Side-chain changes in an antibody Fv directed at a bacterial anti-sigma factor antagonist

The target is a bacterial anti-sigma factor antagonist, possibly a single domain of it.

Target sequence (residues cited without a prefix): MFSMQLEPHGVVRLTGRLDASEADRAIDGLDAITGPVTLDCSNLEYISSAGLSVMLVTHRRLRAAGHALRLTNLQPRVRNVFTYAGLHRVLQIE

Starting Fv (heavy chain H: and light chain L:, each numbered sequentially): VH: EVQLVESGGGLVKPGGSLKLSCAASGFTFSEYAMSWVRQTPEKRLEWVAMINDDGSDTYYPDSVKGRFTISRDNAKNTLYLQMSSLRSEDTAMYYCARRSPKGVFDYWGQGTLVTVSA VL: DIQMTQSPASQSASLGESVTITCLASQTIRKFLAWYQQKPGKSPQLLIYAASALFDGVPSRFSGSGSGTKFSFKISSLQAEDFVSYYCQQYFSLPLTFGGGTKLEIK

Backbone model:
């Protein structure tokens, strides 16, 4: 099950499993948010290649609008997926 | 009301340099990303530079990268474009444009003309 | 880079008619498409963003639709001040790119 919850100060909390079945809904939800975005990934348990694509597409779109995308609190296993894919060099992961 | 007023355009030879200014008023300048957009004699619109709200990030298309520098002075509510190594294809009306939070150009100045010819 | 192909380059129409202008993106831009109006001797002015949302103060005779790669812009019940130029623009990714423009002329 995957969910996104908008919190104060431009934070979006990600919960559950972001896979191909959830990717379109995740993009639509992130498209609705204006301004800089911080993703709180503390409850993000799993991410697929489709989920990584959501992050890249959102990063590029926010950059085109003059805004940053930041990812925080990645769990170790999920962080390793980003690192293996080389995305730690492209995305702002804290 | 939002106002953007460009200045600094003129006639310059190829290889020359020119610095454009844009005076902003009617909004909190430091809260907005800003861009320069040019319109060629053929009426094509081309984005040429973007700077975020505090000036920490700048972006350029390949056609001007390395030759143009966008900057801002938030204390003076002023946007700048330093142009160098100018070419004839840089001849255009240069507009200062404000970026809305959604990333569109919601307000534009009236432009300043840059002509590059031998 | 995302190329925006706008058609037609020019269009003639009469007062009170409707016209439709089309923009095609070379890659998906989802809904991140804006339309601008430019009067002779003036700068562009935002009309529509997010493919279909009217900017504040824009008359309801202007409308937009589409998503992905195909977009349409329509002016219903043309008025004399509408016979000017129109541009689409994608703001999905850098570099930001514009369509080639459409000049609308009175018959």
């Amino acid at each position: 099950m995957f969910s996104m919850q908008l919190e104060p100060h431009g934070v979006v909390r990600l919960t559950g499993r972001l896979d191909a079945s959830e990717a379109d809904r995740a993009i639509d939800g992130l498209d609705a948010i204006t301004g800089p975005v911080t993703l709180d990934c503390s409850n993000l348990e799993y991410i697929s290649s489709a989920g990584l694509s959501v992050m890249l597409v959102t990063h590029r779109r926010l950059r085109a609008a003059g805004h940053a995308l930041r990812l925080t609190n990645l769990q170790p296993r999920v962080r390793n997926v980003f690192t293996y894919a080389g995305l730690h060099r492209v995305l702002q992961i804290e | 009301e939002v106002q953007l007023v460009e200045s600094g355009g003129g006639l310059v030879k190829p290889g020359g340099s020119l610095k454009l200014s844009c005076a902003a008023s009617g909004f909190t300048f430091s809260e907005y990303a800003m861009s320069w957009v040019r319109q060629t004699p053929e009426k094509r619109l081309e984005w040429v530079a973007m700077i975020n709200d505090d000036g920490s990030d700048t972006y350029y298309p390949d056609s001007v990268k390395g030759r143009f520098t966008i900057s801002r002075d938030n204390a003076k509510n002023t946007l700048y474009l330093q142009m160098s190594s100018l070419r004839s294809e840089d001849t255009a009306m240069y507009y200062c444009a404000r970026r809305s939070p959604k990333g569109v150009f919601d307000y534009w100045g009236q432009g300043t003309l840059v002509t590059v010819s031998a | 880079d995302i190329q925006m192909t706008q058609s037609p380059a020019s269009q003639s129409a009469s007062l009170g008619e409707s016209v439709t202008i089309t923009c095609l993106a070379s890659q998906t831009i989802r809904k991140f498409l804006a339309w601008y109006q430019q009067k002779p001797g003036k700068s562009p002015q935002l009309l529509i963003y997010a493919a279909s949302a009217l900017f504040d103060g824009v008359p309801s005779r202007f409308s937009g639709s589409g998503s992905g790669t195909k977009f349409s812009f329509k002016i219903s019940s043309l008025q004399a001040e509408d016979f000017v130029s129109y541009y689409c623009q994608q703001y999905f990714s850098l570099p930001l790119t514009f369509g080639g423009g459409t000049k609308l002329e009175i018959k």

All structures and effects on binding described here are computed predictions, not laboratory measurements.

Variant 1. Changing F to Q at position L:32 is predicted to make the binder much less sticky toward the target. In the parent sequence, here the starting design, this CDR-L1 phenylalanine rests against D31 and R61, both in target helices. With glutamine, no reliable bound arrangement emerges. A flat ring can lie along an arginine side chain, and a flexible amide is probably a poor substitute for that surface. L:F32 stays.

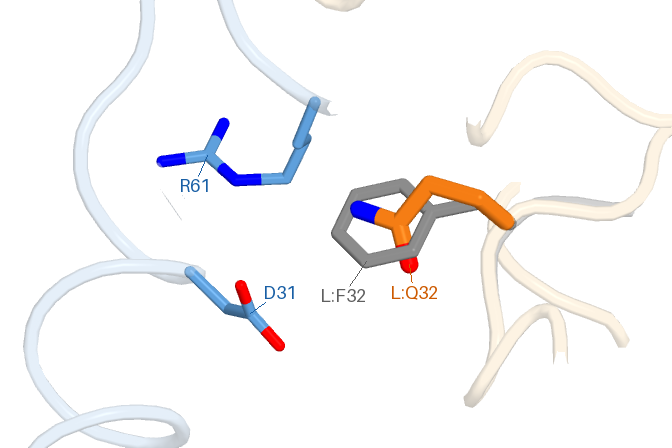
F to Q at position L:32 beside target D31 and R61, with the old side chain in gray, the new one in orange and target residues in blue. These views use one predicted model apiece and draw its polar contacts as dashes; the text goes by what most predictions agree on, which may be fewer bonds.

Variant 2. With the parent sequence as the baseline, L to S at position L:94 sharply lowers predicted affinity. The leucine, in CDR-L3, lies against R63 and A64 near the end of a target helix, whereas the serine variant cannot be placed on the target with confidence. Alanine's methyl group and the hydrocarbon stem of arginine suit a nonpolar partner, and serine is likely too short and polar to cover them. The leucine is retained.

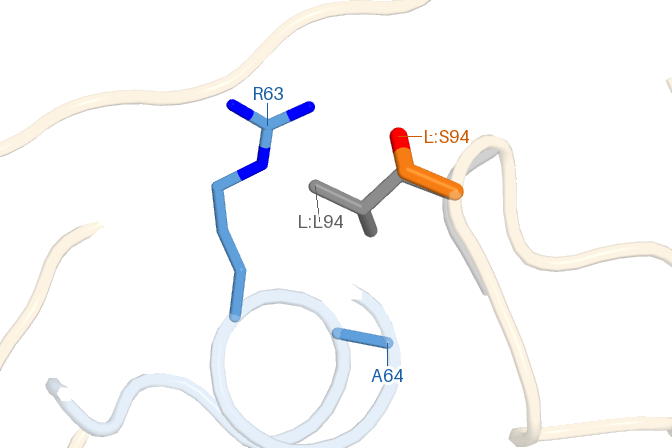
L to S at position L:94, overlaid on the parent's pose, with target R63 and A64.

Variant 3. The R to G change at position L:30 severely hurts modelled binding. This CDR-L1 arginine touches I27 and forms a salt bridge with D31, although it also sits close to the like charge of R61. The glycine variant has no dependable binding geometry. Removing the side chain would relieve any repulsion from R61, but it sacrifices both the charge pairing and the nonpolar contact, which appear to matter more. The change is dropped.

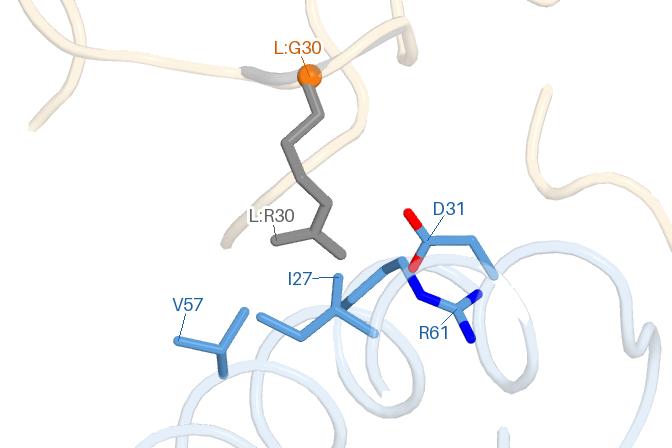
R to G at position L:30, superimposed on the parent's pose, with target I27, D31, V57 and R61.

Variant 4. When P to V at position H:101 is introduced into the parent sequence, computed binding is essentially unchanged. The CDR-H3 proline makes a backbone hydrogen bond to H67, in a target loop. Valine preserves that bond and adds contact with T34, without evident benefit. A main-chain interaction need not depend on a particular side chain, which may explain why either small nonpolar residue serves. The parent keeps its proline.

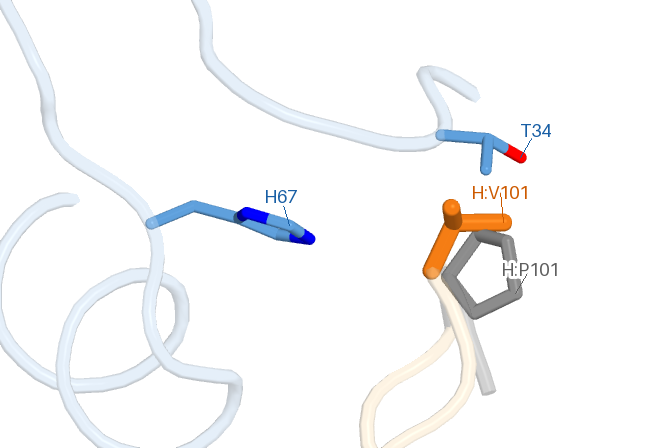
P to V at position H:101, shown with target T34 and H67.

Variant 5. Changing Y to F at position H:59 leaves the binder far less sticky toward the target in the prediction. The tyrosine, in CDR-H2, leans on R63, and the phenylalanine variant yields no trustworthy complex. Only the hydroxyl is removed, and it has no identified hydrogen bond to the target, so the contacts do not account for so large an effect. H:Y59 remains.

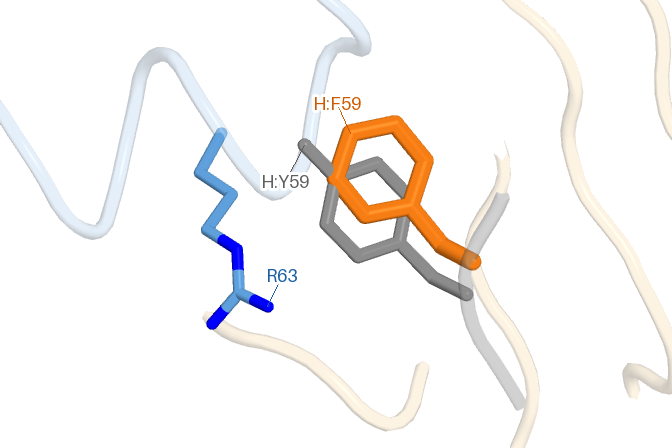
Y to F at position H:59, shown with target R63.

Variant 6. Relative to the parent sequence, R to K at position L:30 greatly reduces expected affinity. Lysine preserves the positive charge that pairs with D31, yet the variant is not docked with any certainty. Arginine reaches farther and ends in a broad, planar guanidinium group, which may let it engage D31 while also covering I27. Charge alone seems insufficient here, and the arginine is kept.

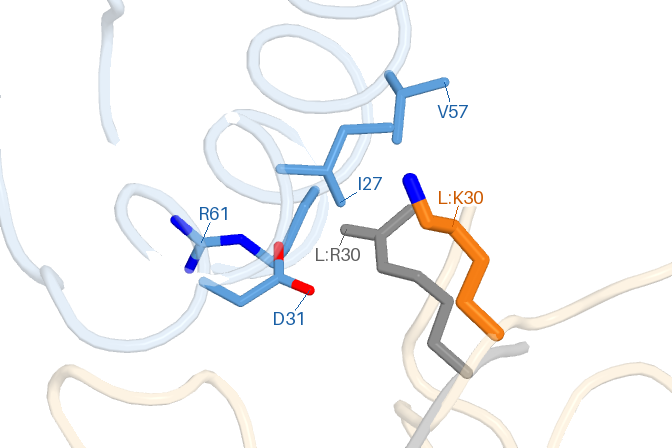
R to K at position L:30 among target I27, D31, V57 and R61.

Variant 7. The R to N change at position H:99 strongly helps predicted binding. In CDR-H3, the arginine donates a hydrogen bond to the backbone of A64 and touches A65, while the asparagine makes no persistent contact with the target. Direct contacts therefore do not explain the gain. One possibility is that a long cationic side chain is costly to accommodate against a helix already carrying R60, R61 and R63; another is that asparagine better supports the shape of the loop. H:N99 enters the parent sequence.

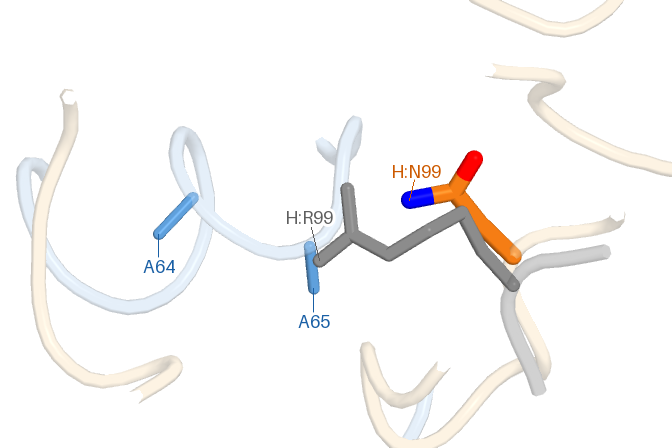
R to N at position H:99, shown with target A64 and A65.

Variant 8. When M to K at position H:50 is introduced into the new parent, modelled binding is greatly weakened. This CDR-H2 methionine sits against G66, in the loop after the arginine-rich helix, and lysine gives no convincing bound structure. Glycine exposes the target's backbone to close approach, which suits a flexible, uncharged side chain. Lysine is similar in length but would probably bring a charge into a sheltered spot with no acidic partner. The methionine stays.

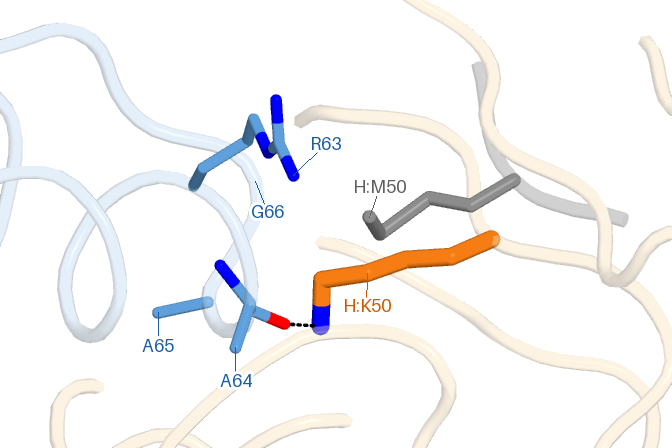
M to K at position H:50 alongside target R63, A64, A65 and G66.

Variant 9. Changing L to P at position L:94 is expected to make the binder much less sticky toward the target. Proline maintains the leucine's contacts with R63 and A64 and adds R60, while L:L96 comes to touch A64. These wider contacts offer no explanation for the decline. Proline may constrain CDR-L3 unfavorably or, like serine, lack the reach to fill the space that leucine occupies. The change is not carried forward.

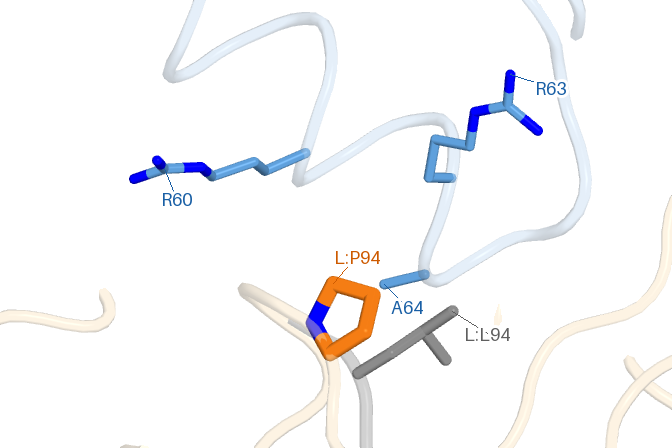
L to P at position L:94, shown with target R60, R63 and A64.

Variant 10. Against the parent sequence, F to H at position L:32 lowers computed affinity by a wide margin. Histidine still lies against R61 and trades the phenylalanine's packing on D31 for a hydrogen bond. Elsewhere, H:K102 gains a hydrogen bond to the D31 backbone, and the salt bridge from L:R30 moves from D31 to D28. The new polar interactions apparently do not compensate for losing a larger, nonpolar ring, in keeping with the glutamine result. L:F32 is retained.

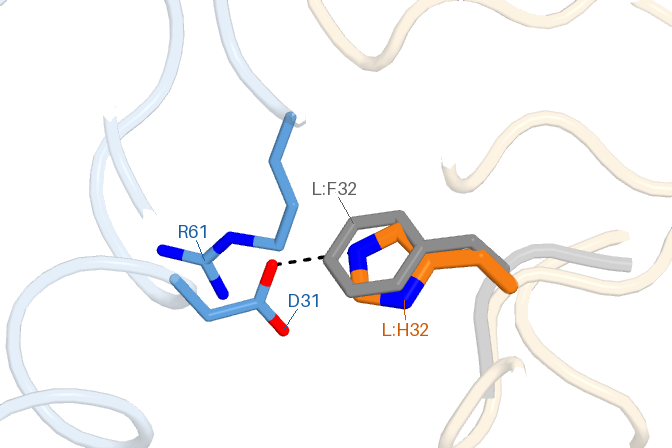
F to H at position L:32, shown with target D31 and R61.

Variant 11. The F to R change at position L:32 badly hurts predicted binding. Arginine could in principle pair with D31, but no credible complex is obtained. The phenylalanine it replaces also touches R61, so the new charge would lie near a like charge on the target and close to L:R30. That may add to the cost of losing the hydrophobic ring. The parent is unchanged.

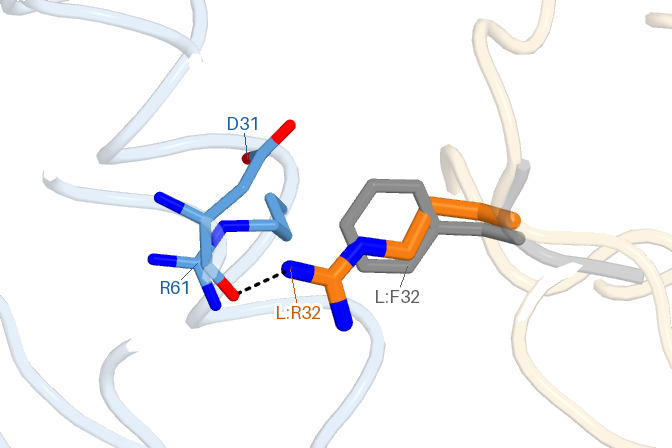
F to R at position L:32 next to target D31 and R61.

Variant 12. When K to R at position H:102 is introduced into the parent sequence, binding is predicted to improve. In the current parent, this CDR-H3 lysine only grazes T34 and A65, whereas arginine settles against T34 in a target loop. No salt bridge is involved and the charge is the same, so the benefit plausibly comes from the longer reach and broader surface of arginine. H:R102 is carried forward together with H:N99.

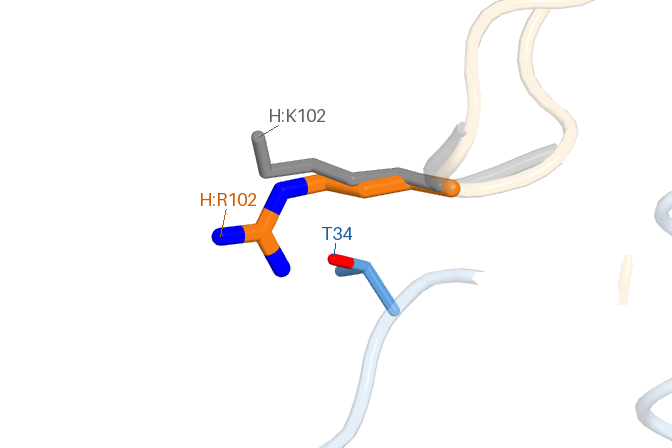
K to R at position H:102, shown with target T34.

Variant 13. Changing F to W at position L:92 renders the binder far less sticky toward the target, as modelled. The CDR-L3 phenylalanine contacts V57, and tryptophan touches both V57 and R61. In addition, L:R30 gains a salt bridge with D28 and is no longer close to R61. These shifts look favorable and leave the loss unexplained, although the bulkier indole may fit awkwardly between the light-chain loops and the helix. L:F92 stays.

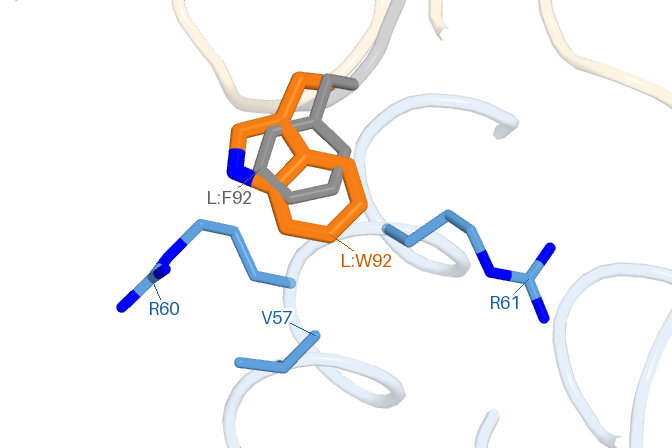
F to W at position L:92, shown with target V57, R60 and R61.

Variant 14. With the parent now carrying H:N99 and H:R102, F to H at position L:32 steeply lowers predicted affinity. Of the phenylalanine's partners, histidine keeps R61 but loses D31, without the hydrogen bond seen in variant 10. H:P101 gains contact with T34, and L:R30 pairs with D28 and is separated from R61. Histidine thus fares poorly in both backgrounds despite different surrounding contacts, suggesting that the phenyl ring itself is what this position needs. The change is set aside.

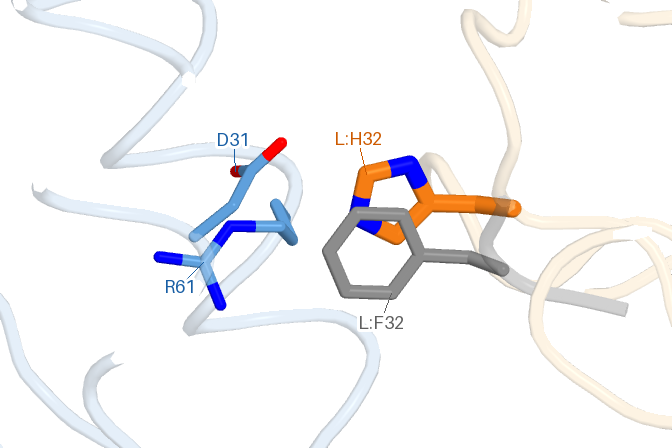
F to H at position L:32 in the later parent, with target D31 and R61.

Variant 15. The S to F change at position L:93 helps computed binding. Serine in this CDR-L3 position scarcely reaches R60 and A64, whereas phenylalanine lies across V57, R60 and R61. The ring probably covers an underused patch formed by the valine and the arginine side chains on one face of the helix. L:R30 also gains the D28 salt bridge and escapes the proximity of R61, but the same shift occurs in variants 13 and 14, making the new packing the likelier cause. L:F93 joins the parent sequence.

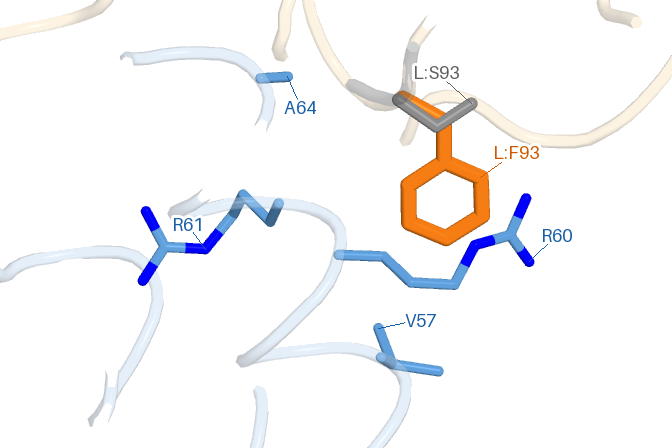
S to F at position L:93, shown with target V57, R60, R61 and A64.

Variant 16. When R to K at position L:30 is introduced into this parent, predicted binding is weakened. Lysine reproduces the arginine's salt bridges to D28 and D31 but loses its contact with I27, and both L:F92 and L:F93 lose contact with V57. The penalty is smaller than in variant 6 and points the same way: arginine seems to supply packing as well as charge, and may help seat the neighboring CDR-L3 rings. L:R30 is kept.

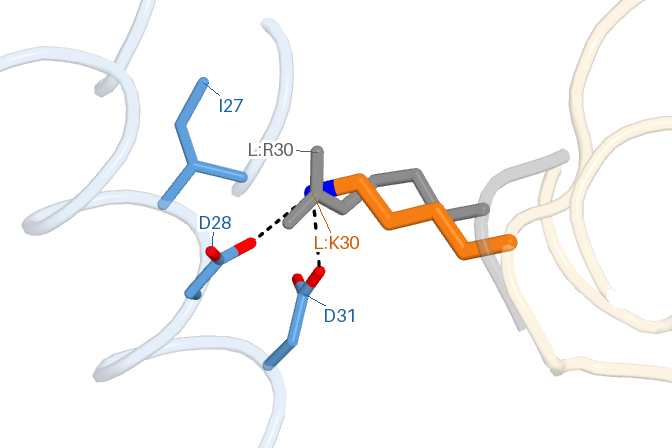
R to K at position L:30, shown with target I27, D28 and D31.

The best design overall is variant 15, which combines R to N at position H:99, K to R at position H:102 and S to F at position L:93. It is predicted to bind far better than the starting design, and its interface is modelled with confidence.

Final Fv: VH: EVQLVESGGGLVKPGGSLKLSCAASGFTFSEYAMSWVRQTPEKRLEWVAMINDDGSDTYYPDSVKGRFTISRDNAKNTLYLQMSSLRSEDTAMYYCARNSPRGVFDYWGQGTLVTVSA VL: DIQMTQSPASQSASLGESVTITCLASQTIRKFLAWYQQKPGKSPQLLIYAASALFDGVPSRFSGSGSGTKFSFKISSLQAEDFVSYYCQQYFFLPLTFGGGTKLEIK

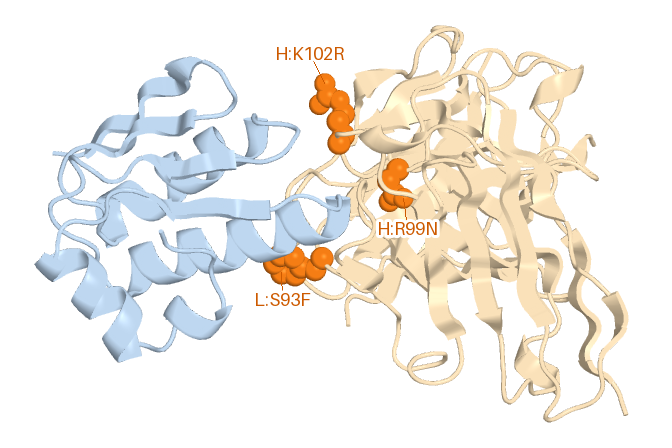
The final complex, with the target in pale blue, the binder in pale orange and the side chains that differ from the start as orange spheres.

For this target, the predictions favor aromatic and nonpolar coverage of the helix running from V57 to A65. L:F32 meets R61 and nearby D31, L:F92 meets V57 and R61, L:F93 spans V57, R60 and R61, and L:L94 covers R63 and A64. From the heavy chain, H:Y59 rests on R63 and H:M50 on A64 and G66. The acidic residues D28 and D31 are best served by arginine at L:30, which also reaches I27. At the target's loops, arginine is preferred to lysine at H:102 against T34, and either proline or valine at H:101 supports the backbone hydrogen bond to H67. At H:99, a short, neutral asparagine is favored over an arginine that touches the target.

The predictions disfavor polar or charged replacements for L:F32, serine or proline at L:94, tryptophan at L:92, lysine at H:50, and loss of the H:Y59 hydroxyl or the L:R30 guanidinium. Added contacts alone are a poor guide: the favored side chains appear to be those that fill open surface while leaving the existing packing intact.